Interviewer: Which surface of the target does the binder cover?

Designer: One face of a helix, along with a nearby strand and the loop that follows it. The target is a DUF2188 domain-containing protein from Gammaproteobacteria, possibly just one domain of it. Every structure and binding effect we discuss is a computational prediction, not a measurement.

Interviewer: The target's sequence is: MDNYHITKTDTGWSLKKQGADRASKTASTKKELIALAGDFFNGKTASLKIHREDGTLEEERTYPRAADPSKSKG

The starting design, a helical minibinder of 86 residues, is: SRYLKDLSQDKVYEMIYTLQEIVYEVAGKNPKTSMLRAMIEKARRKGLTPREFLRIAKKELKKEFGGDEKKYDRLFKKLLKKLESQ

Predicted complex (target, then binder):
């Protein structure tokens, strides 16, 4: 299973495979990048760690996803 | 009632990835961000409420991707409650 991170950058946000030198995707906002991650991980098995602006871990998702209300999304 | 055009772009993208998750759960398909964004932007230009938008979106997504109507109804009801609480 590939491991990816969404982290803050100087110009926006980066989706990057753990250990890679370059981002796989970038976006100006985190919410946009999370939506693009859905496109990117279509047909793939992956783990995604989503970070806060300060770099701390905020959320972890696995792909493929499910819309499970027990996850307390609000 | 609250209108779809009043949502921030962050909330629009949150709705997009929530719709992606719903369609995957119901139909095993992954609608592209660009398709969902276009659908949402059209509805915002028409001045639709979240309820009106989700009714149209359910019909279109079920037509395009298939899936069980009861599952769409259950998951869209939860999304609507979230949108109306924002």
């Amino acid at each position: 299973m590939d491991n990816y991170h969404i982290t803050k950058t100087d110009t926006g946000w980066s989706l990057k495979k753990q250990g890679a030198d370059r981002a796989s995707k970038t976006a100006s906002t985190k919410k946009e990048l999370i939506a693009l991650a859905g496109d990117f991980f279509n047909g793939k098995t992956a783990s995604l760690k989503i970070h806060r602006e300060d770099g701390t871990l905020e959320e972890e998702r696995t792909y493929p996803r499910a819309a499970d209300p027990s996850k307390s999304k609000g | 009632s609250r209108y779809l055009k009043d949502l921030s772009q962050d909330k629009v993208y949150e709705m997009i990835y929530t719709l992606q998750e719903i369609v995957y759960e119901v139909a095993g398909k992954n609608p592209k961000t660009s398709m969902l964004r276009a659908m949402i932007e059209k509805a915002r230009r028409k001045g639709l409420t979240p309820r009106e938008f989700l009714r149209i979106a359910k019909k279109e997504l079920k037509k395009e991707f298939g899936g069980d109507e009861k599952k769409y109804d259950r998951l869209f009801k939860k999304l609507l409650k979230k949108l109306e609480s924002q």

How do they meet?

Designer: The binder's first helix lies across the target's Lys31, Glu32 and Ala35 and reaches toward Arg61 and Arg65. The start of its second helix meets the target's Leu36 and Asp39. Each candidate makes one swap in the incumbent, the best design so far, and is compared with it.

Interviewer: Is the E14D variant a weaker or stronger partner for the target?

Designer: Far weaker, the prediction says. Glu14, in the binder's first helix, forms a salt bridge with the target's Lys31. With aspartate, no reliable binding arrangement emerges. The charge is unchanged, so the shorter reach may be responsible, or aspartate's poorer fit in helices.

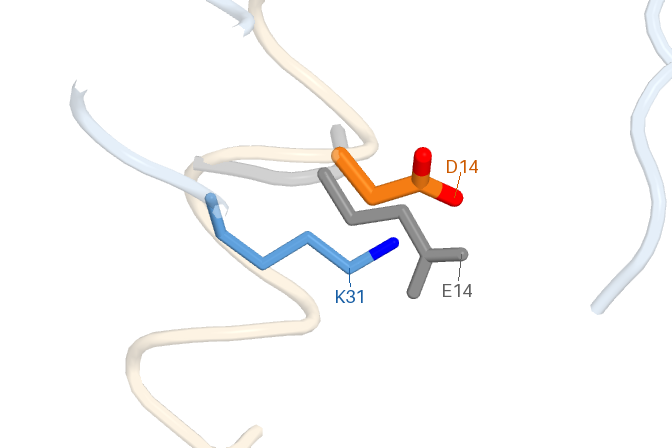
E14D beside the target's Lys31, with the old side chain in gray, the new one in orange and target residues in blue. Dashes in these pictures mark polar contacts in a single prediction; the discussion ignores those that don't recur across predictions.

Interviewer: Suppose D10Q were introduced. What would happen to binding?

Designer: It would probably weaken sharply. The binder's Asp10, a helical turn earlier, also rests against the target's Lys31, and the glutamine variant cannot be placed with confidence. Perhaps that lysine favors negative charge around it. The starting design remains the incumbent.

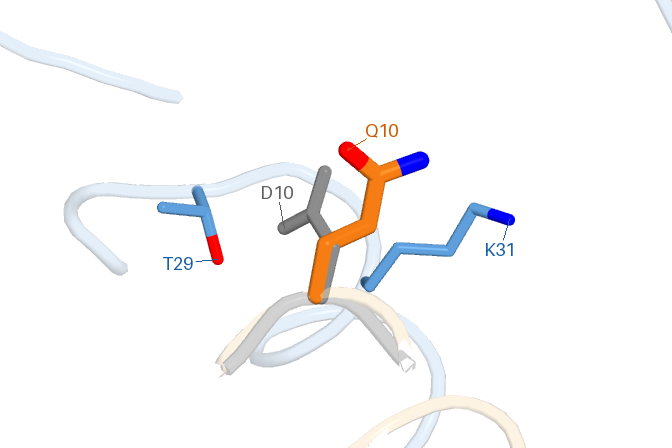
D10Q with the target's Thr29 and Lys31, the variant overlaid on the earlier design's pose.

Interviewer: True or false: the Y24Q variant and the incumbent bind about equally.

Designer: False; it is predicted to bind far worse. Tyr24, late in the binder's first helix, lies against the target's Pro64. With glutamine the docking becomes uncertain. An aromatic ring offers a broad packing surface that a flexible amide probably cannot replace.

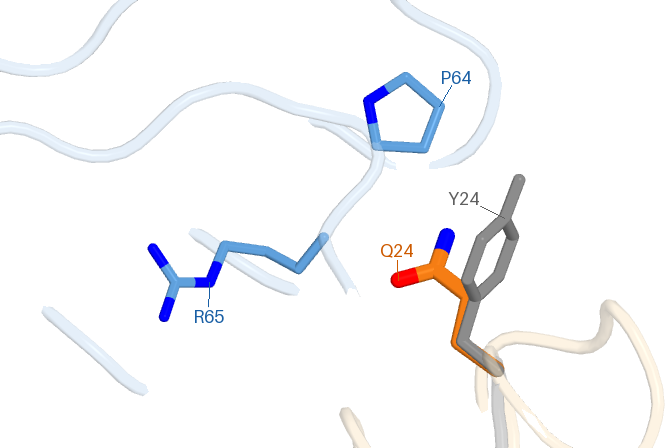
Y24Q with the target's Pro64 and Arg65, the variant overlaid on the earlier design's pose.

Interviewer: Is Y17S expected to enhance or reduce affinity?

Designer: To reduce it, so we discard it. The binder's Tyr17 sits midway along the first helix, against the target's Lys31, Ile34, Ala35 and Arg61. Serine only grazes Ile34 and Ala35, presumably leaving a gap where the ring covers nonpolar surface.

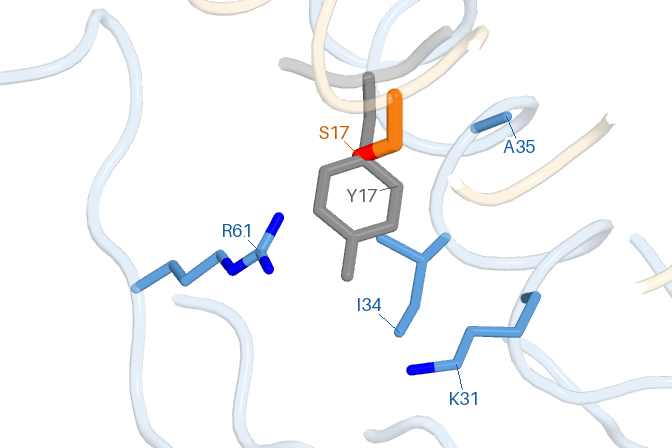
Y17S with the target's Lys31, Ile34, Ala35 and Arg61.

Interviewer: Would N30E count as an affinity-maturing change?

Designer: Yes, predicted affinity rises, and this candidate becomes the incumbent. Asn30, in the loop after the binder's first helix, touches and hydrogen-bonds to the target's Asn42. Glutamate instead forms a salt bridge with the target's Arg65, and the binder adopts a different pose. The charge pairing plausibly helps, though the repositioning may contribute too.

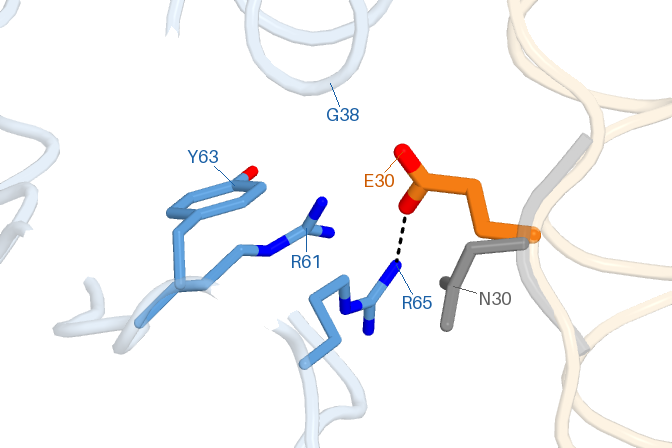
N30E with the target's Gly38, Arg61, Tyr63 and Arg65, the old binder overlaid on the new pose.

Interviewer: Does R51K make a weaker or stronger partner?

Designer: Apparently neither; the predictions are about level. Position 51 is in the binder's third helix, where neither arginine nor lysine keeps any lasting contact with the target. The swap also preserves the charge. We keep arginine.

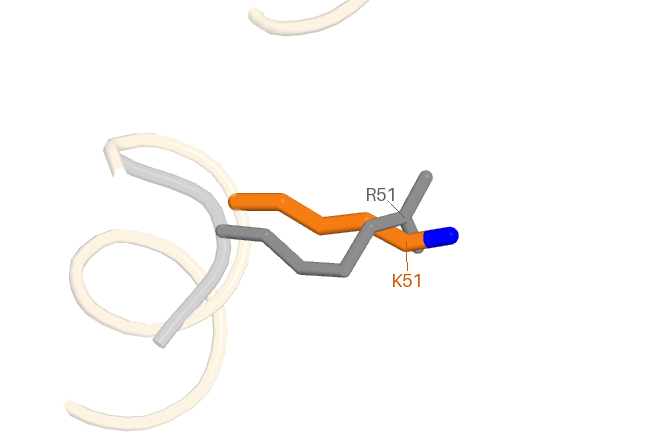
R51K, with no target residue near enough to draw.

Interviewer: Suppose the candidate carries E30Q. What happens to binding?

Designer: It would likely weaken. The binder's salt bridge to the target's Arg65 becomes a neutral hydrogen bond. Elsewhere, the binder's Asp10 loses touch with the target's Thr29, its Lys32 with Asp39, and its Gln20 no longer bonds to the Ala35 backbone. Glutamine is nearly the same size as glutamate, which suggests the charge itself matters. Glu30 stays.

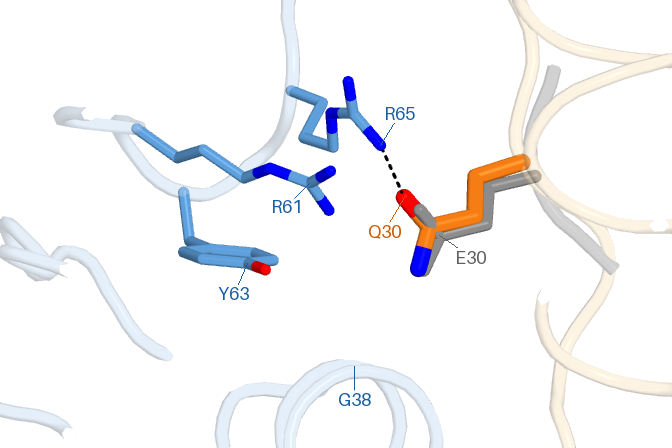
E30Q with the target's Gly38, Arg61, Tyr63 and Arg65.

Interviewer: Here is a claim: the E21D variant binds about as well as the incumbent.

Designer: False; the computed binding is much worse. From the first helix, the binder's Glu21 forms salt bridges with the target's Arg61 and Arg65. Aspartate yields no trustworthy model of the complex. As at position 14, the right charge on a shorter side chain seems insufficient.

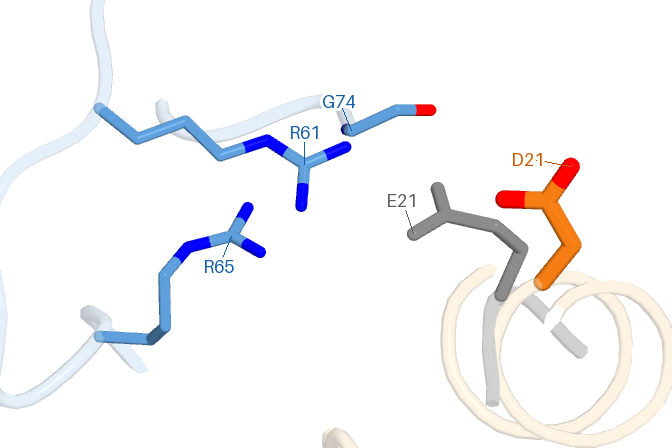
E21D with the target's Arg61, Arg65 and Gly74.

Interviewer: Should we expect Y17D to enhance or reduce affinity?

Designer: The prediction is a large reduction. In the incumbent, the binder's Tyr17 leans on the target's Lys31 and Ile34; with aspartate, the binder finds no convincing position. Despite the nearby lysine, an acid is no substitute. Taken with serine, this suggests the site needs bulk and a nonpolar face.

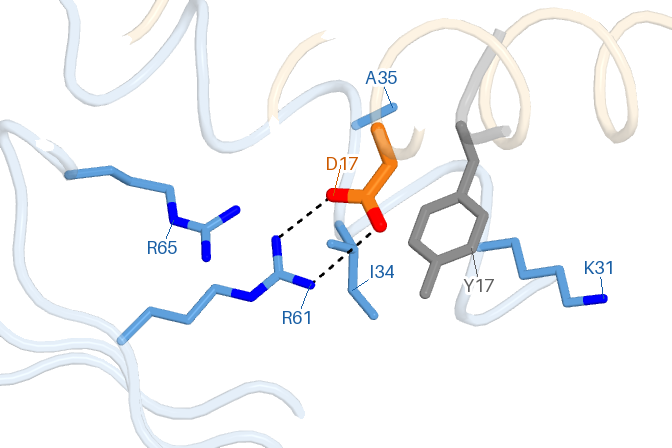
Y17D with the target's Lys31, Ile34, Ala35, Arg61 and Arg65.

Interviewer: Would Q9E mature affinity?

Designer: Yes, according to the prediction, and it joins N30E in the incumbent. Position 9, near the start of the binder's first helix, makes no persistent target contact as either glutamine or glutamate, so contacts don't explain the gain. An acid can stabilize a helix's amino end, but that is conjecture here.

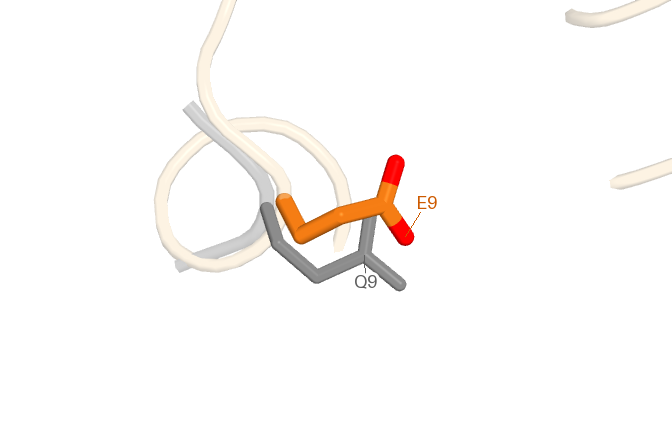
Q9E, with no target residue near enough to draw.

Interviewer: Is the E25T variant a weaker or stronger partner?

Designer: Much weaker, it appears from the modelling, so Glu25 stays. Near the end of the binder's first helix, both residues merely brush the target's Pro69. The losses lie elsewhere: the binder's Lys32 leaves the target's Gly38 and Asn42, and its Ser34 loses a hydrogen bond to Asp39. Threonine, branched close to the backbone, may disturb the helix and the following loop.

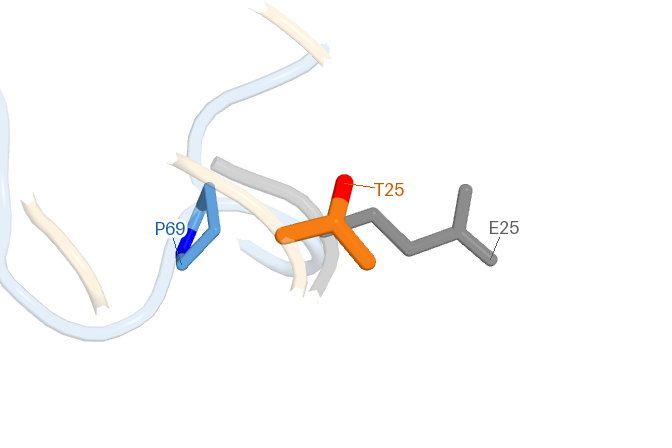
E25T with the target's Pro69.

Interviewer: What would happen to binding if Y13W were introduced?

Designer: It would likely improve, giving a new incumbent. Tyr13, in the binder's first helix, sits against the target's Glu32 and Leu36. Tryptophan keeps those contacts, extends to Ala35 and hydrogen-bonds to Glu32. Its larger ring, with an NH donor, seems suited to a nonpolar patch edged by an acid.

Other contacts shift too. The binder's Glu14 gains packing against the target's Lys31, and its Thr33 gains contact with Ala35 and a hydrogen bond to Asp39. Meanwhile the binder's Gln20 loses its bond to the Ala35 backbone, and its Lys32 leaves Gly38 and Asp39.

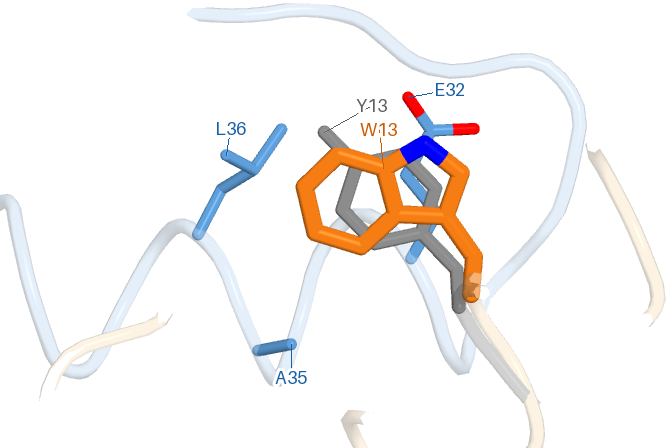
Y13W with the target's Glu32, Ala35 and Leu36.

Interviewer: True or false: the T33M variant and the incumbent bind about equally.

Designer: False; it is predicted to bind better, and we carry it forward. Thr33, at the start of the binder's second helix, touches the target's Ala35 and Asp39, bonding to Asp39 through both side chain and backbone. Methionine keeps the backbone bond and packs against Leu36 and Asp39. Reaching the leucine may be worth more than the hydroxyl's bond.

The binder's Gln20 and Lys32 also recover the contacts just lost, while its Asp10 loses packing with the target's Thr29, Trp13 with Leu36, and Glu14 with Lys31.

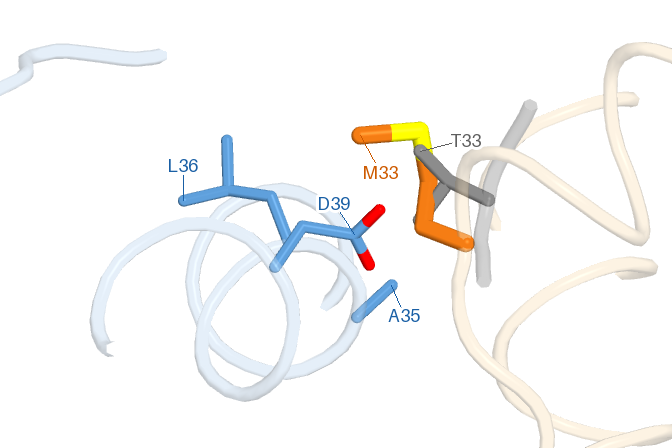
T33M with the target's Ala35, Leu36 and Asp39.

Interviewer: Is E30V expected to be affinity-enhancing or affinity-reducing?

Designer: Expected to be strongly reducing. The binder's Glu30 now lies along the target's Arg65 and forms salt bridges with both it and Arg61. Valine leaves the binding mode unresolved, probably because a short, nonpolar side chain offers nothing to those positive charges.

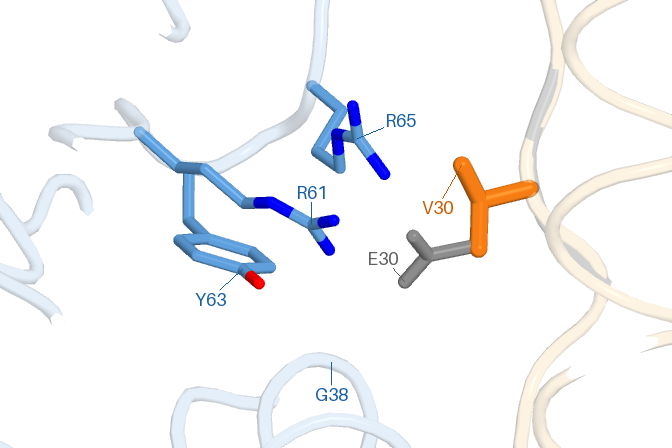
E30V with the target's Gly38, Arg61, Tyr63 and Arg65, the variant overlaid on the earlier design's pose.

Interviewer: Would E30P be considered affinity-maturing?

Designer: No, it severely erodes predicted affinity, and Glu30 remains. Proline cannot form glutamate's salt bridges to the target's arginines, and no dependable complex results. It may also constrain the binder's loop, but missing charge is the explanation it shares with glutamine and valine.

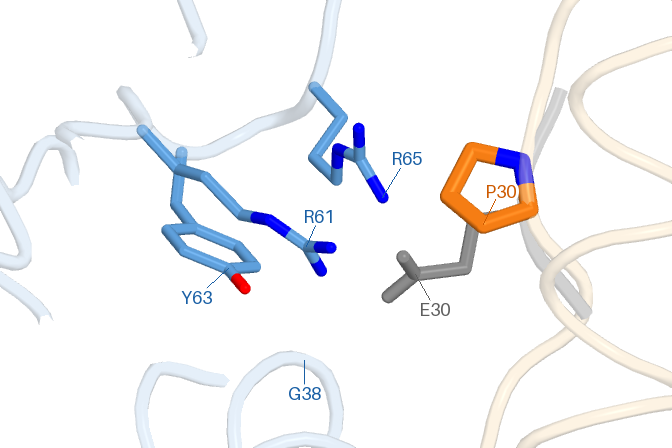
E30P with the target's Gly38, Arg61, Tyr63 and Arg65, the variant overlaid on the earlier design's pose.

Interviewer: Does Y24W give a weaker or stronger partner?

Designer: Neither, as modelled, so tyrosine stays. In the current pose, the binder's Tyr24 rests on the target's Arg65 and hydrogen-bonds to the Ala66 backbone. Tryptophan keeps the packing but not that bond, and the binder's Glu21 loses its salt bridge to Arg65. Given glutamine's result in the earlier pose, an aromatic face may matter more than the hydroxyl.

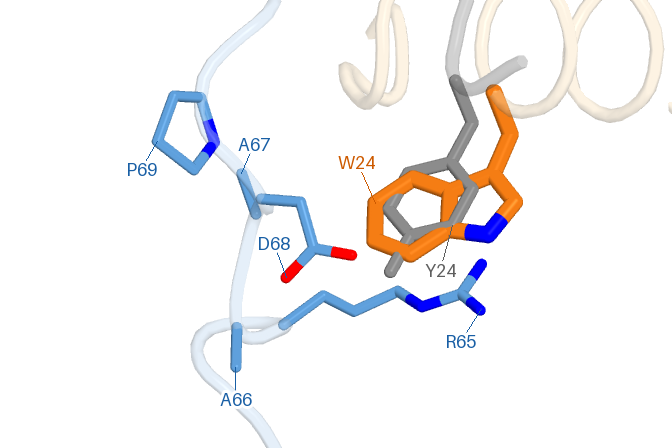
Y24W with the target's Arg65, Ala66, Ala67, Asp68 and Pro69.

Interviewer: Which design comes out best overall?

Designer: The one combining Q9E, Y13W, N30E and T33M. It is predicted to bind far better than the starting design, with a confidently modelled interface. Its sequence is: SRYLKDLSEDKVWEMIYTLQEIVYEVAGKEPKMSMLRAMIEKARRKGLTPREFLRIAKKELKKEFGGDEKKYDRLFKKLLKKLESQ

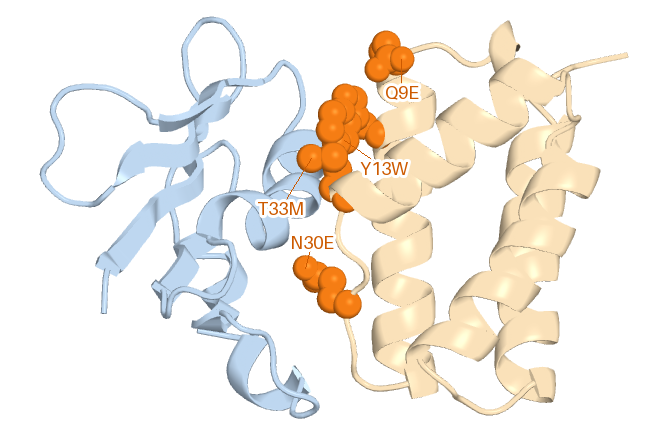
The whole final complex, with the target in pale blue, the binder in pale orange and side chains that differ from the start as orange spheres.

Interviewer: So what does this target want from a binder?

Designer: The predictions favor acids facing its basic residues: glutamate at binder positions 21 and 30 for Arg61 and Arg65, and at 14 for Lys31. They also favor aspartate at 10, which ends up bonded to the target's Ser28.

Along the target's helix, they favor large side chains: tryptophan at binder position 13 over Glu32 and Ala35, tyrosine at 17 over Lys31 and Ile34, and methionine at 33 against Leu36. Position 24 suits an aromatic ring against Arg65. The binder's Gln20, Lys32 and Ser34 add contacts around the target's Ala35, Gly38 and Asp39, though no swap tests them.

They argue against shortening the glutamates at 14 and 21, removing the charge at 10 or 30, or replacing the rings at 17 and 24 with smaller polar groups. Finally, they favor glutamate at 9 and 25, so a position with little target contact is not necessarily free to change.